The target is a Tsi6 family immunity protein from Thalassolituus.

Target sequence: MSDYNEKYDLLVSSAVAALEELKKFENQGSSYPWVESIKNQIEFIKTHAENRKNPVKELGNGKTFNYGIVSSRNLTSPDEEVLKDKLDDVTENLQNVWDD

Starting antibody Fv, with heavy (H:) and light (L:) chains each numbered sequentially: VH: QVQLQQPGAELVKPGASVKLSCKASGYPIKYYPMNWVKQRPGQGLEWIGNILALADSIHYNEKFKNKATLTVDTSSSTAYMQLSSLTSDDSAVYYCANFRKSKAYWGQGTLVTVSA VL: DIVMTQAAPSVPVTPGESVSISCRSSKSVVRSNGNTRLYWFLQRPGQSPQLLIYRASNRASGVPDRFSGSGSGTAFTLRISRVEAEDVGVYYCLQTAQPPYTFGAGTKLELK

All structures and outcomes below are model predictions, not experimental measurements.

## Variant 1: H:K30D and H:S57G

H:Lys30, in CDR-H1, hydrogen-bonds to the backbone of target Lys63, while H:Ser57, in CDR-H2, only grazes target Gly68. Computationally, the binder carrying H:K30D and H:S57G binds very unfavorably compared with the starting design, which remains the working design. The model cannot place the variant with confidence. Aspartate cannot donate the bond that lysine does, and glycine may loosen the loop, but their effects are not separated.

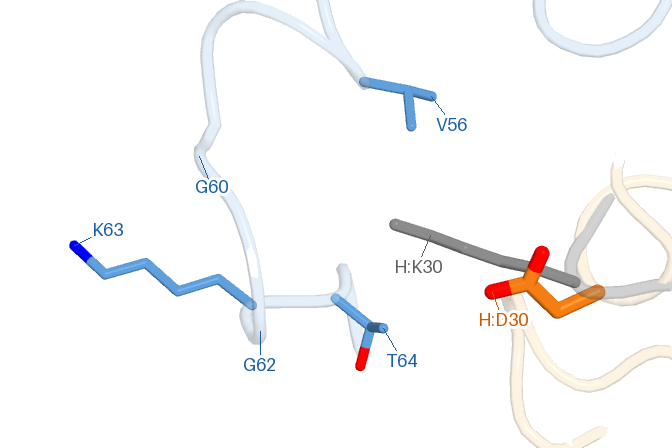
H:K30D near target Lys63 and Thr64, with the old side chain in gray, the new one in orange and target residues in blue. The close-ups each come from a single predicted structure, whose polar contacts are dashed; only those that persist from model to model count as bonds in the text.

## Variant 2: H:P28L

H:Pro28, in CDR-H1, rests against Trp98 in a target loop. H:P28L, when compared with the working design, produces much looser predicted binding and is dropped. No reliable pose emerges. Leucine is also hydrophobic, so proline probably contributes something more specific: a compact ring that fits the indole, or a restrained backbone that shapes the loop.

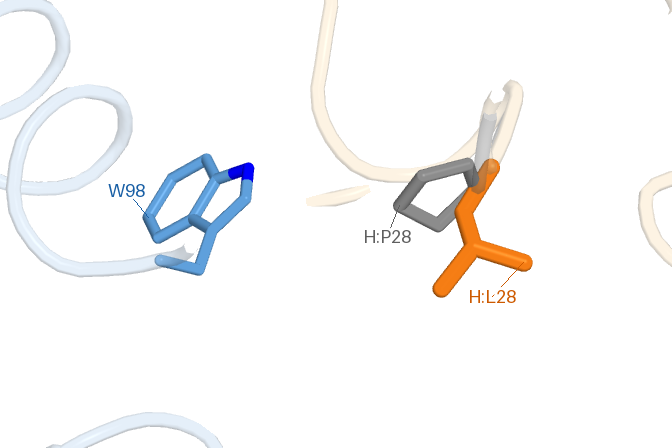
H:P28L beside target Trp98.

## Variant 3: H:Y32R and H:A53V

H:Tyr32 lies against target Gln95, and H:Ala53 brushes target Thr64 and Phe65. With H:Y32R and H:A53V, predicted binding improves, and this variant becomes the working design.

H:Arg32 forms a salt bridge with target Asp99, while H:Val53 stays peripheral. H:Arg100 gains a hydrogen bond to target Asn96, although H:Lys30 and H:Tyr31 lose theirs to target Lys63 and Gln95. Pairing a cation with an acidic loop is a plausible source of the gain, but valine may share the credit.

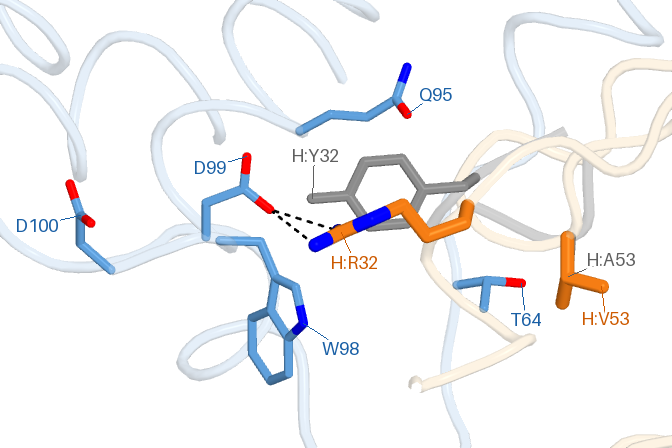
H:Y32R and H:A53V with target Thr64, Gln95, Trp98 and Asp99.

## Variant 4: H:L52T and H:S57P

In CDR-H2, H:Leu52 contacts Gln95 on a target helix, and H:Ser57 skims target Gly68. The binder carrying H:L52T and H:S57P is computed to bind far less favorably than the working design, so neither is kept. Its position on the target is uncertain. Threonine offers less nonpolar surface, and proline could distort a loop that binds through its backbone.

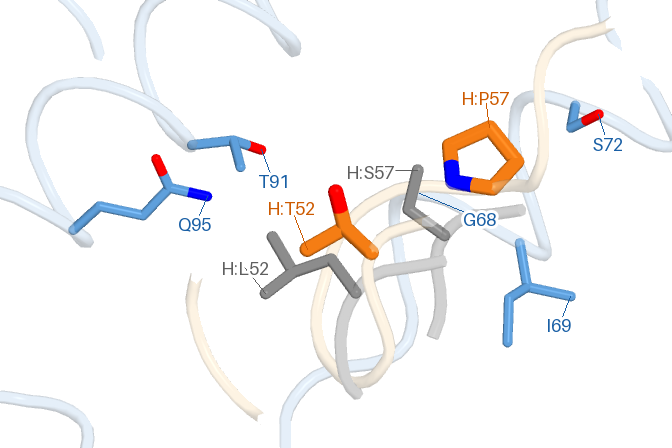
H:L52T and H:S57P near target Gly68, Ile69 and Gln95.

## Variant 5: H:Y31N and H:L54I

H:Tyr31 covers target Val56 and Trp98. H:Leu54 contacts target Val56 and Leu94, and its backbone hydrogen-bonds to that of target Phe65. Together, H:Y31N and H:L54I produce much looser predicted binding, and the working design stands.

The model finds no dependable arrangement. Both positions face the same hydrophobic patch, which small, polar asparagine would cover poorly and which may not accommodate the branching of isoleucine close to the backbone.

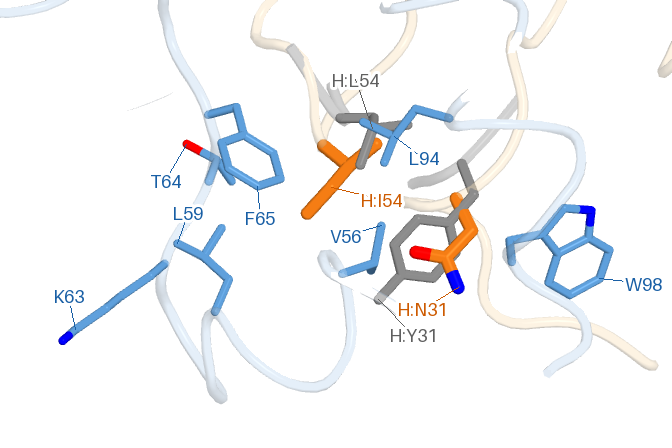
H:Y31N and H:L54I around target Val56, Phe65, Leu94 and Trp98.

## Variant 6: H:Y31L and L:S32N

H:Tyr31 spans target Val56 and Trp98, while L:Ser32, in CDR-L1, hydrogen-bonds to target Asp89. With H:Y31L and L:S32N, predicted binding persists about unchanged, and the working design is retained.

H:Leu31 keeps the Trp98 contact but not Val56, and H:Lys30 comes off target Thr64. L:Asn32 hydrogen-bonds to target Asp85 as well as Asp89. A nonaromatic hydrophobe may suffice at H:31, or the light-chain gain may offset a loss there.

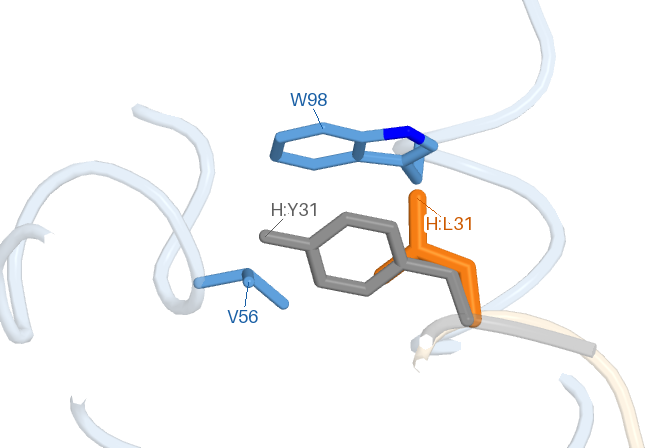
H:Y31L with target Val56 and Trp98.

## Variant 7: H:R32Y and H:P33K

H:Arg32 pairs with target Asp99, and H:Pro33 lightly touches target Gln95. Computationally, the binder carrying H:R32Y and H:P33K binds unfavorably compared with the working design and is set aside.

The restored tyrosine lies against target Trp98, while H:Lys33 makes little contact. The original hydrogen bonds of H:Lys30 and H:Tyr31 return, and L:Arg31 pairs with target Asp88, but the Asp99 salt bridge and the bond from H:Arg100 to target Asn96 disappear. This supports a role for arginine at H:32, though losing proline could also matter.

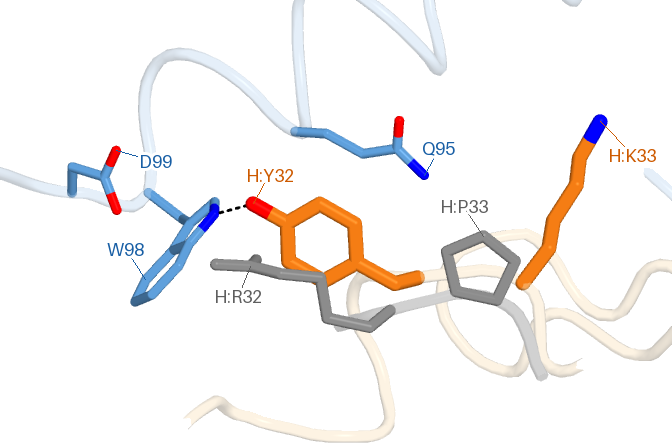
H:R32Y and H:P33K near target Gln95, Trp98 and Asp99.

## Variant 8: H:D56G

H:Asp56 sits against target Asn66 and Ile69, sharing a backbone hydrogen bond with the latter. H:D56G produces tighter predicted binding than the working design and is carried forward.

The H:Gly56 backbone bonds to target Phe65 as well as Ile69, and H:Ala55 gains a backbone bond to target Tyr67. Removing the side chain probably lets CDR-H2 settle against the target main chain, and may spare the cost of desolvating an unpaired carboxylate.

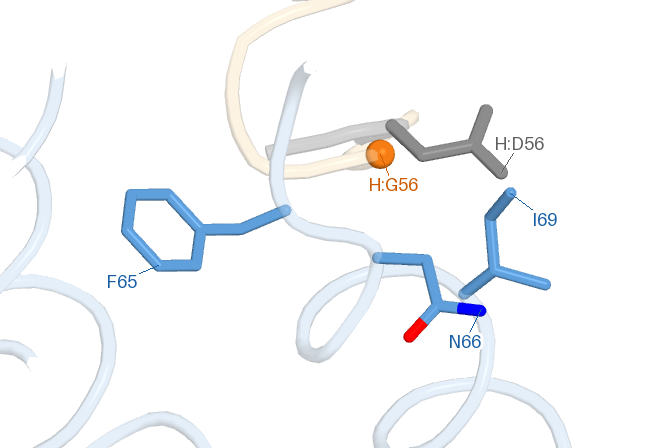
H:D56G beside target Phe65, Asn66 and Ile69.

## Variant 9: H:G56F and L:N33F

H:Gly56 makes backbone bonds to target Phe65 and Ile69, and L:Asn33 touches target Leu10. With H:G56F and L:N33F, predicted binding deteriorates, and both are discarded.

H:Phe56 keeps those bonds and adds packing against target Asn66 and Ile69, while L:Phe33 still meets Leu10. However, H:Ala55 loses its backbone bond to target Tyr67, and H:Lys101 its salt bridge to target Asp99. Bulk at H:56 may shift the neighboring backbone, although the light-chain substitution could contribute.

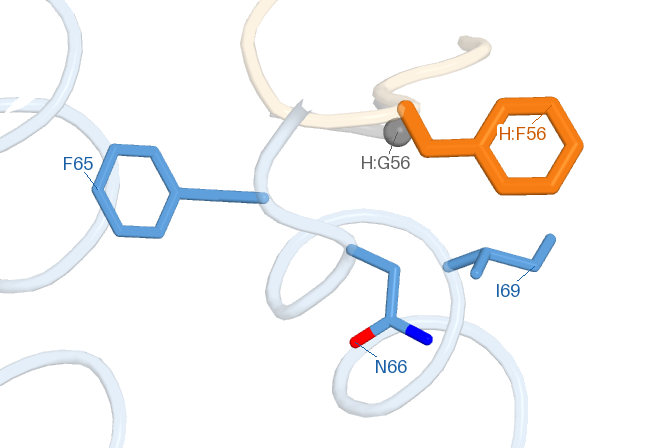
H:G56F with target Phe65, Asn66 and Ile69.

## Variant 10: H:V53H and H:A55W

H:Val53 now rests on target Thr64. H:Ala55 lies against target Tyr67 and bonds to the backbone of Tyr67 and Gly68. The binder carrying H:V53H and H:A55W is computed to bind very unfavorably compared with the working design and goes no further. It has no trustworthy pose, plausibly because one or both rings crowd a loop that must approach the target closely.

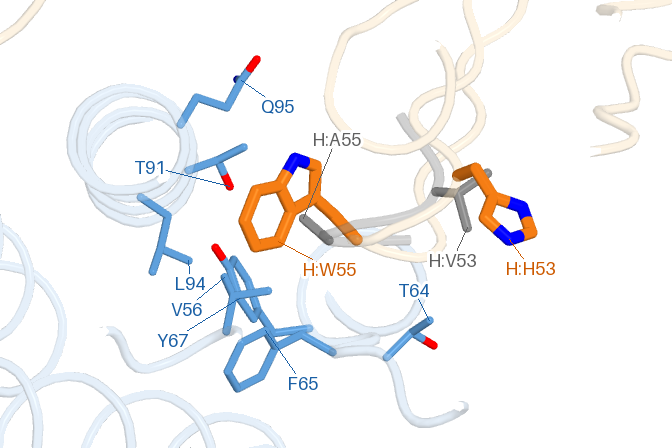
H:V53H and H:A55W among target Thr64, Phe65, Tyr67 and Thr91.

## Variant 11: H:G56E and L:R37Y

H:Gly56 pairs with the target backbone at Phe65 and Ile69, and L:Arg37, in CDR-L1, forms a salt bridge with target Glu92. H:G56E and L:R37Y produce far looser predicted binding, leaving the working design in place.

The variant cannot be positioned reliably. Glutamate returns bulk and charge to a site where removing aspartate helps, and tyrosine cannot replace an ion pair. Either could be responsible.

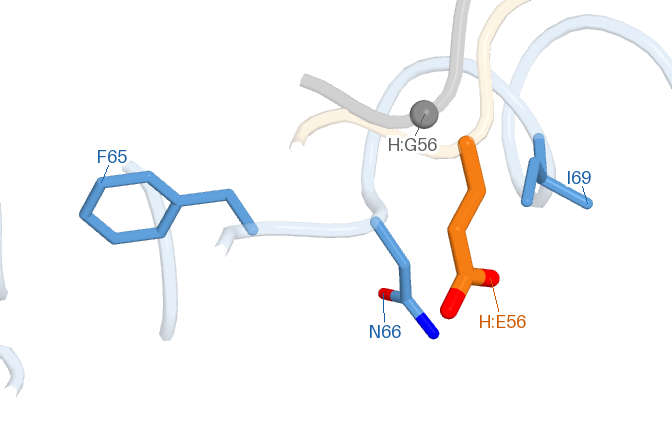
H:G56E near target Phe65, Asn66 and Ile69, with the variant laid onto the earlier design's pose.

## Variant 12: H:L54S and L:S32Y

H:Leu54 contacts target Val56 and Leu94, and L:Ser32 hydrogen-bonds to target Asp89. With H:L54S and L:S32Y, predicted binding deteriorates sharply, so neither is adopted.

H:Ser54 retains Val56 and the backbone bond to target Phe65 but no longer reaches Leu94. L:Tyr32 keeps the Asp89 bond and adds packing against target Lys86 and Asp89. Among other shifts, H:Ala55 loses its bond to target Tyr67 and H:Lys101 its bridge to target Asp99. An underfilled hydrophobic patch is the likelier cause, though it is not isolated.

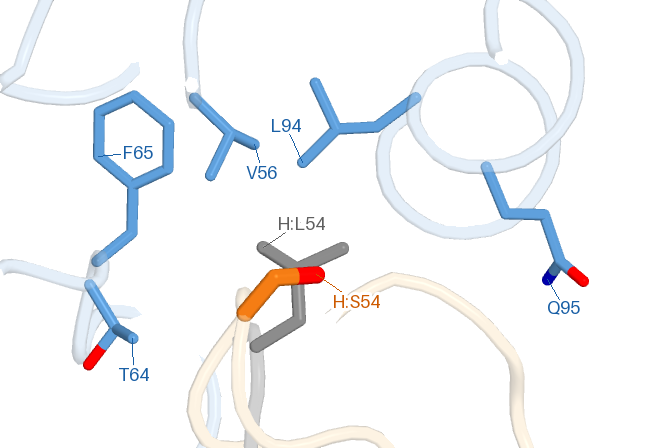
H:L54S facing target Val56, Phe65 and Leu94.

## Variant 13: H:L52M and L:S32N

H:Leu52 lies against target Gln95, while L:Ser32 bonds to target Asp89. Computationally, the binder carrying H:L52M and L:S32N binds unfavorably compared with the working design and is not kept.

H:Met52 reaches target Thr91 as well as Gln95, and L:Asn32 preserves the Asp89 bond. H:Ala55 also meets Thr91, and H:Arg100 pairs with target Glu92. These added contacts do not explain the decline.

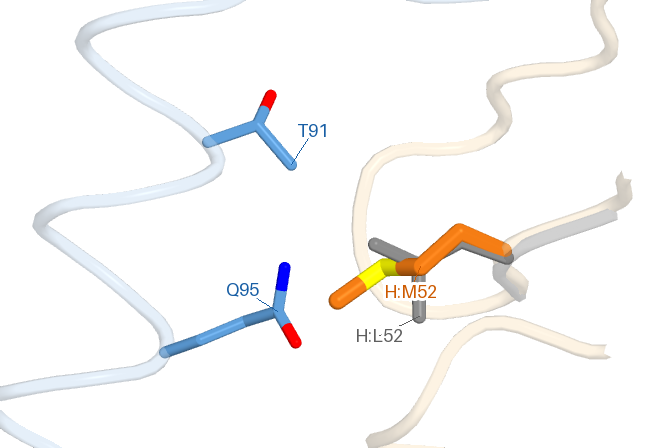
H:L52M with target Thr91 and Gln95.

## Variant 14: H:L54F and H:S57A

H:Leu54 bridges target Val56 and Leu94, and H:Ser57 makes only glancing contact with target Gly68 and Ile69. H:L54F and H:S57A produce much looser predicted binding than the working design and are rejected.

H:Phe54 leaves Val56 and lies against target Thr91, Leu94 and Gln95, while H:Ala57 rests on Gly68. H:Leu52 loses Gln95, and the bridge from H:Lys101 to target Asp99 breaks. The patch seems to select for leucine's shape as well as its hydrophobicity, although every replacement so far has come with another substitution.

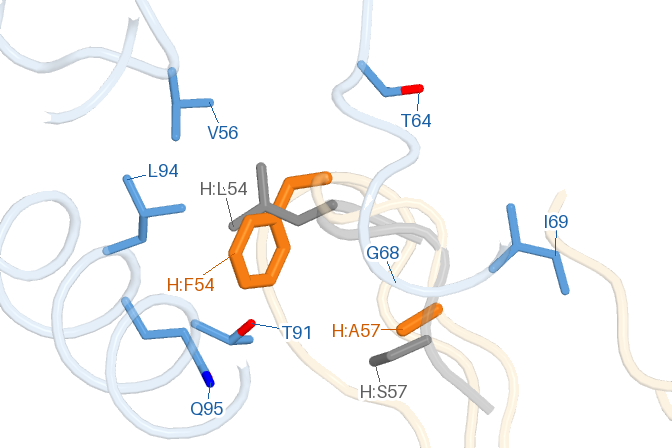
H:L54F and H:S57A near target Val56, Gly68, Thr91, Leu94 and Gln95.

## Variant 15: H:G56E and L:R31E

H:Gly56 bonds to the backbone of target Phe65 and Ile69, while L:Arg31 forms salt bridges with target Asp85 and Asp89. With H:G56E and L:R31E, predicted binding deteriorates greatly, and the working design stays.

The antibody adopts a different pose, in which H:Glu56 has no persistent contact and L:Glu31 merely brushes target Thr91. Charge reversal opposite an acidic helix probably causes repulsion, but H:G56E also appears in the weak variant 11 and may contribute.

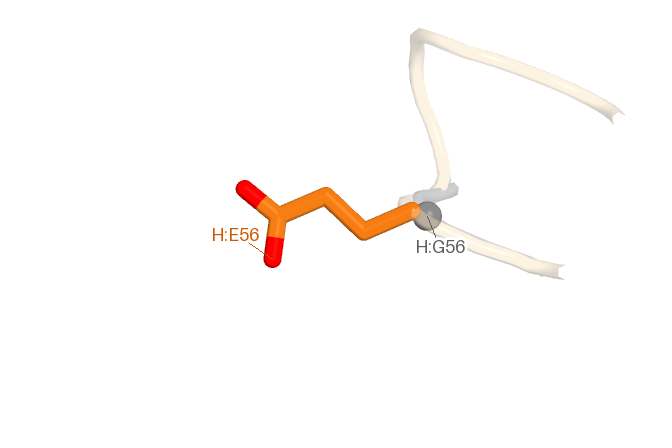
H:G56E with the old binder laid onto the new pose, where no target residue is close enough to be drawn.

## Variant 16: H:A55D and H:S102N

H:Ala55 rests on target Tyr67 and bonds to the backbone of Tyr67 and Gly68. H:Ser102, in CDR-H3, has no lasting target contact. Computationally, the binder carrying H:A55D and H:S102N binds favorably compared with the working design and replaces it.

H:Asp55 keeps the backbone bonds, extends its packing to Gly68 and target Thr91, and hydrogen-bonds to Thr91. H:Asn102 remains unengaged. In CDR-H1, H:Tyr27 meets target Trp98, H:Tyr31 bonds to target Asn54, and H:Arg32 exchanges its Asp99 bridge for a bond to the backbone of target Gln95. H:Gly56 loses its bond to target Ile69. A short hydrogen-bond acceptor beside the threonine hydroxyl plausibly explains the gain, though an indirect effect of H:Asn102 is possible.

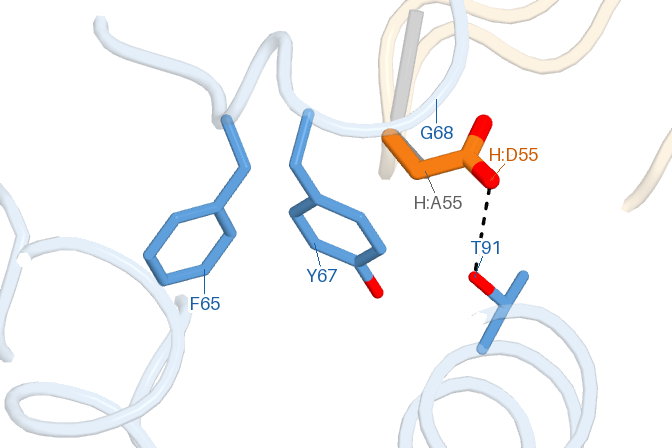
H:A55D with target Tyr67, Gly68 and Thr91.

## Variant 17: L:R37T

L:Arg37 forms a salt bridge with target Glu92. L:R37T, when compared with the working design, produces far looser predicted binding and is dropped.

Short, neutral L:Thr37 makes no stable contact. H:Arg32 regains target Asp99, but H:Tyr27 and H:Pro28 lose target Trp98, and H:Tyr31 loses its bond to target Asn54. Since the substitution stands alone, the Glu92 ion pair appears to help position the whole Fv, consistent with variant 11.

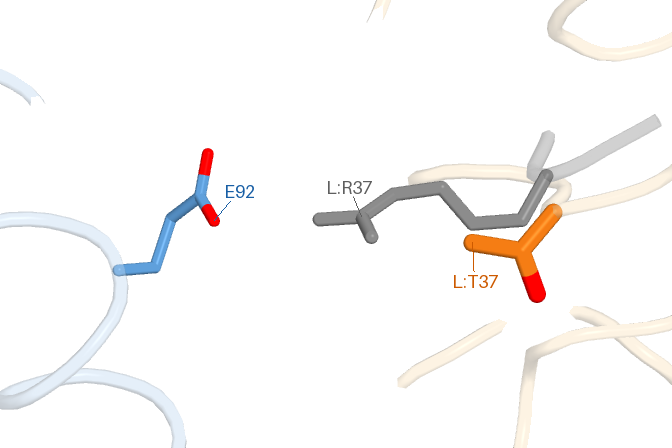
L:R37T opposite target Glu92.

## Variant 18: H:D55A and H:G56D

H:Asp55 engages target Tyr67, Gly68 and Thr91, while H:Gly56 now only skims target Phe65, Asn66 and Ile69. With H:D55A and H:G56D, which restore the starting residues, predicted binding deteriorates steeply, and the working design is retained.

H:Ala55 lacks the Thr91 contact and the Tyr67 backbone bond. H:Asp56 bonds to the backbone of Phe65 and Ile69, but H:Val53 loses a bond to target Thr64, and the recent gains of H:Tyr27 and H:Tyr31 vanish. Net charge is unchanged, so the placement of the carboxylate and glycine appears to be what matters.

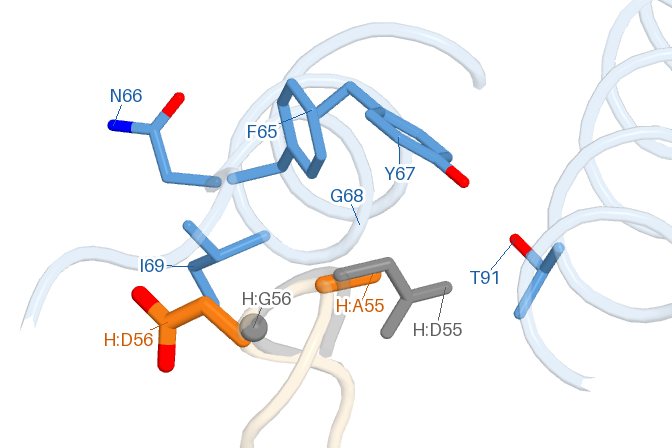
H:D55A and H:G56D along target Phe65 to Ile69 and Thr91.

## What the predictions favor

The best design is variant 16, which carries H:Y32R, H:A53V, H:A55D, H:G56 in place of aspartate and H:S102N. It is predicted to bind far better than the start, with a confidently modelled interface.

Final sequence: VH: QVQLQQPGAELVKPGASVKLSCKASGYPIKYRPMNWVKQRPGQGLEWIGNILVLDGSIHYNEKFKNKATLTVDTSSSTAYMQLSSLTSDDSAVYYCANFRKNKAYWGQGTLVTVSA VL: DIVMTQAAPSVPVTPGESVSISCRSSKSVVRSNGNTRLYWFLQRPGQSPQLLIYRASNRASGVPDRFSGSGSGTAFTLRISRVEAEDVGVYYCLQTAQPPYTFGAGTKLELK

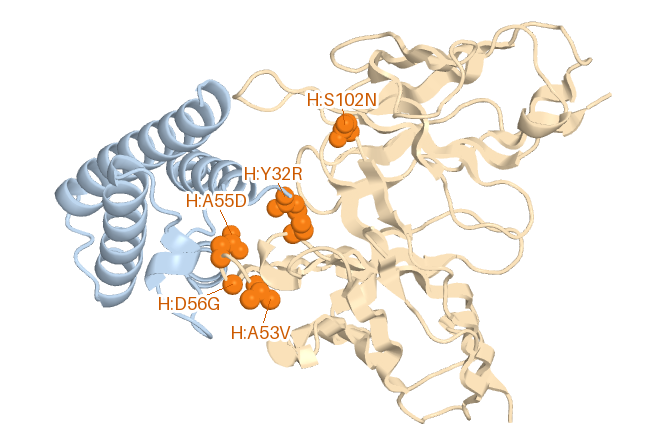
The final complex, with the target in pale blue, the binder in pale orange and side chains that differ from the start as orange spheres.

The predictions favor a closely fitted CDR-H2 whose backbone pairs with the target between Thr64 and Gly68. Leucine at H:54 covers target Val56 and Leu94, aspartate at H:55 accepts a hydrogen bond from target Thr91, and glycine at H:56 appears to leave room for the approach. Variants with added bulk at H:53 to H:56, or any tested replacement for H:Leu52, H:Leu54 or H:Ser57, fare worse, although these changes come in pairs.

Around target Trp98, the model favors proline at H:28 and a substantial hydrophobic side chain at H:31, supported by H:Tyr27 and H:Arg32. The acidic surface calls for long, positive side chains: L:Arg37 for target Glu92, L:Arg31 for target Asp89 and, in the final model, H:Arg100 for target Asp99. The changes to avoid are removing or reversing the light-chain charges, replacing H:Pro28 with leucine, and adding side-chain contact at the expense of the CDR-H2 backbone fit.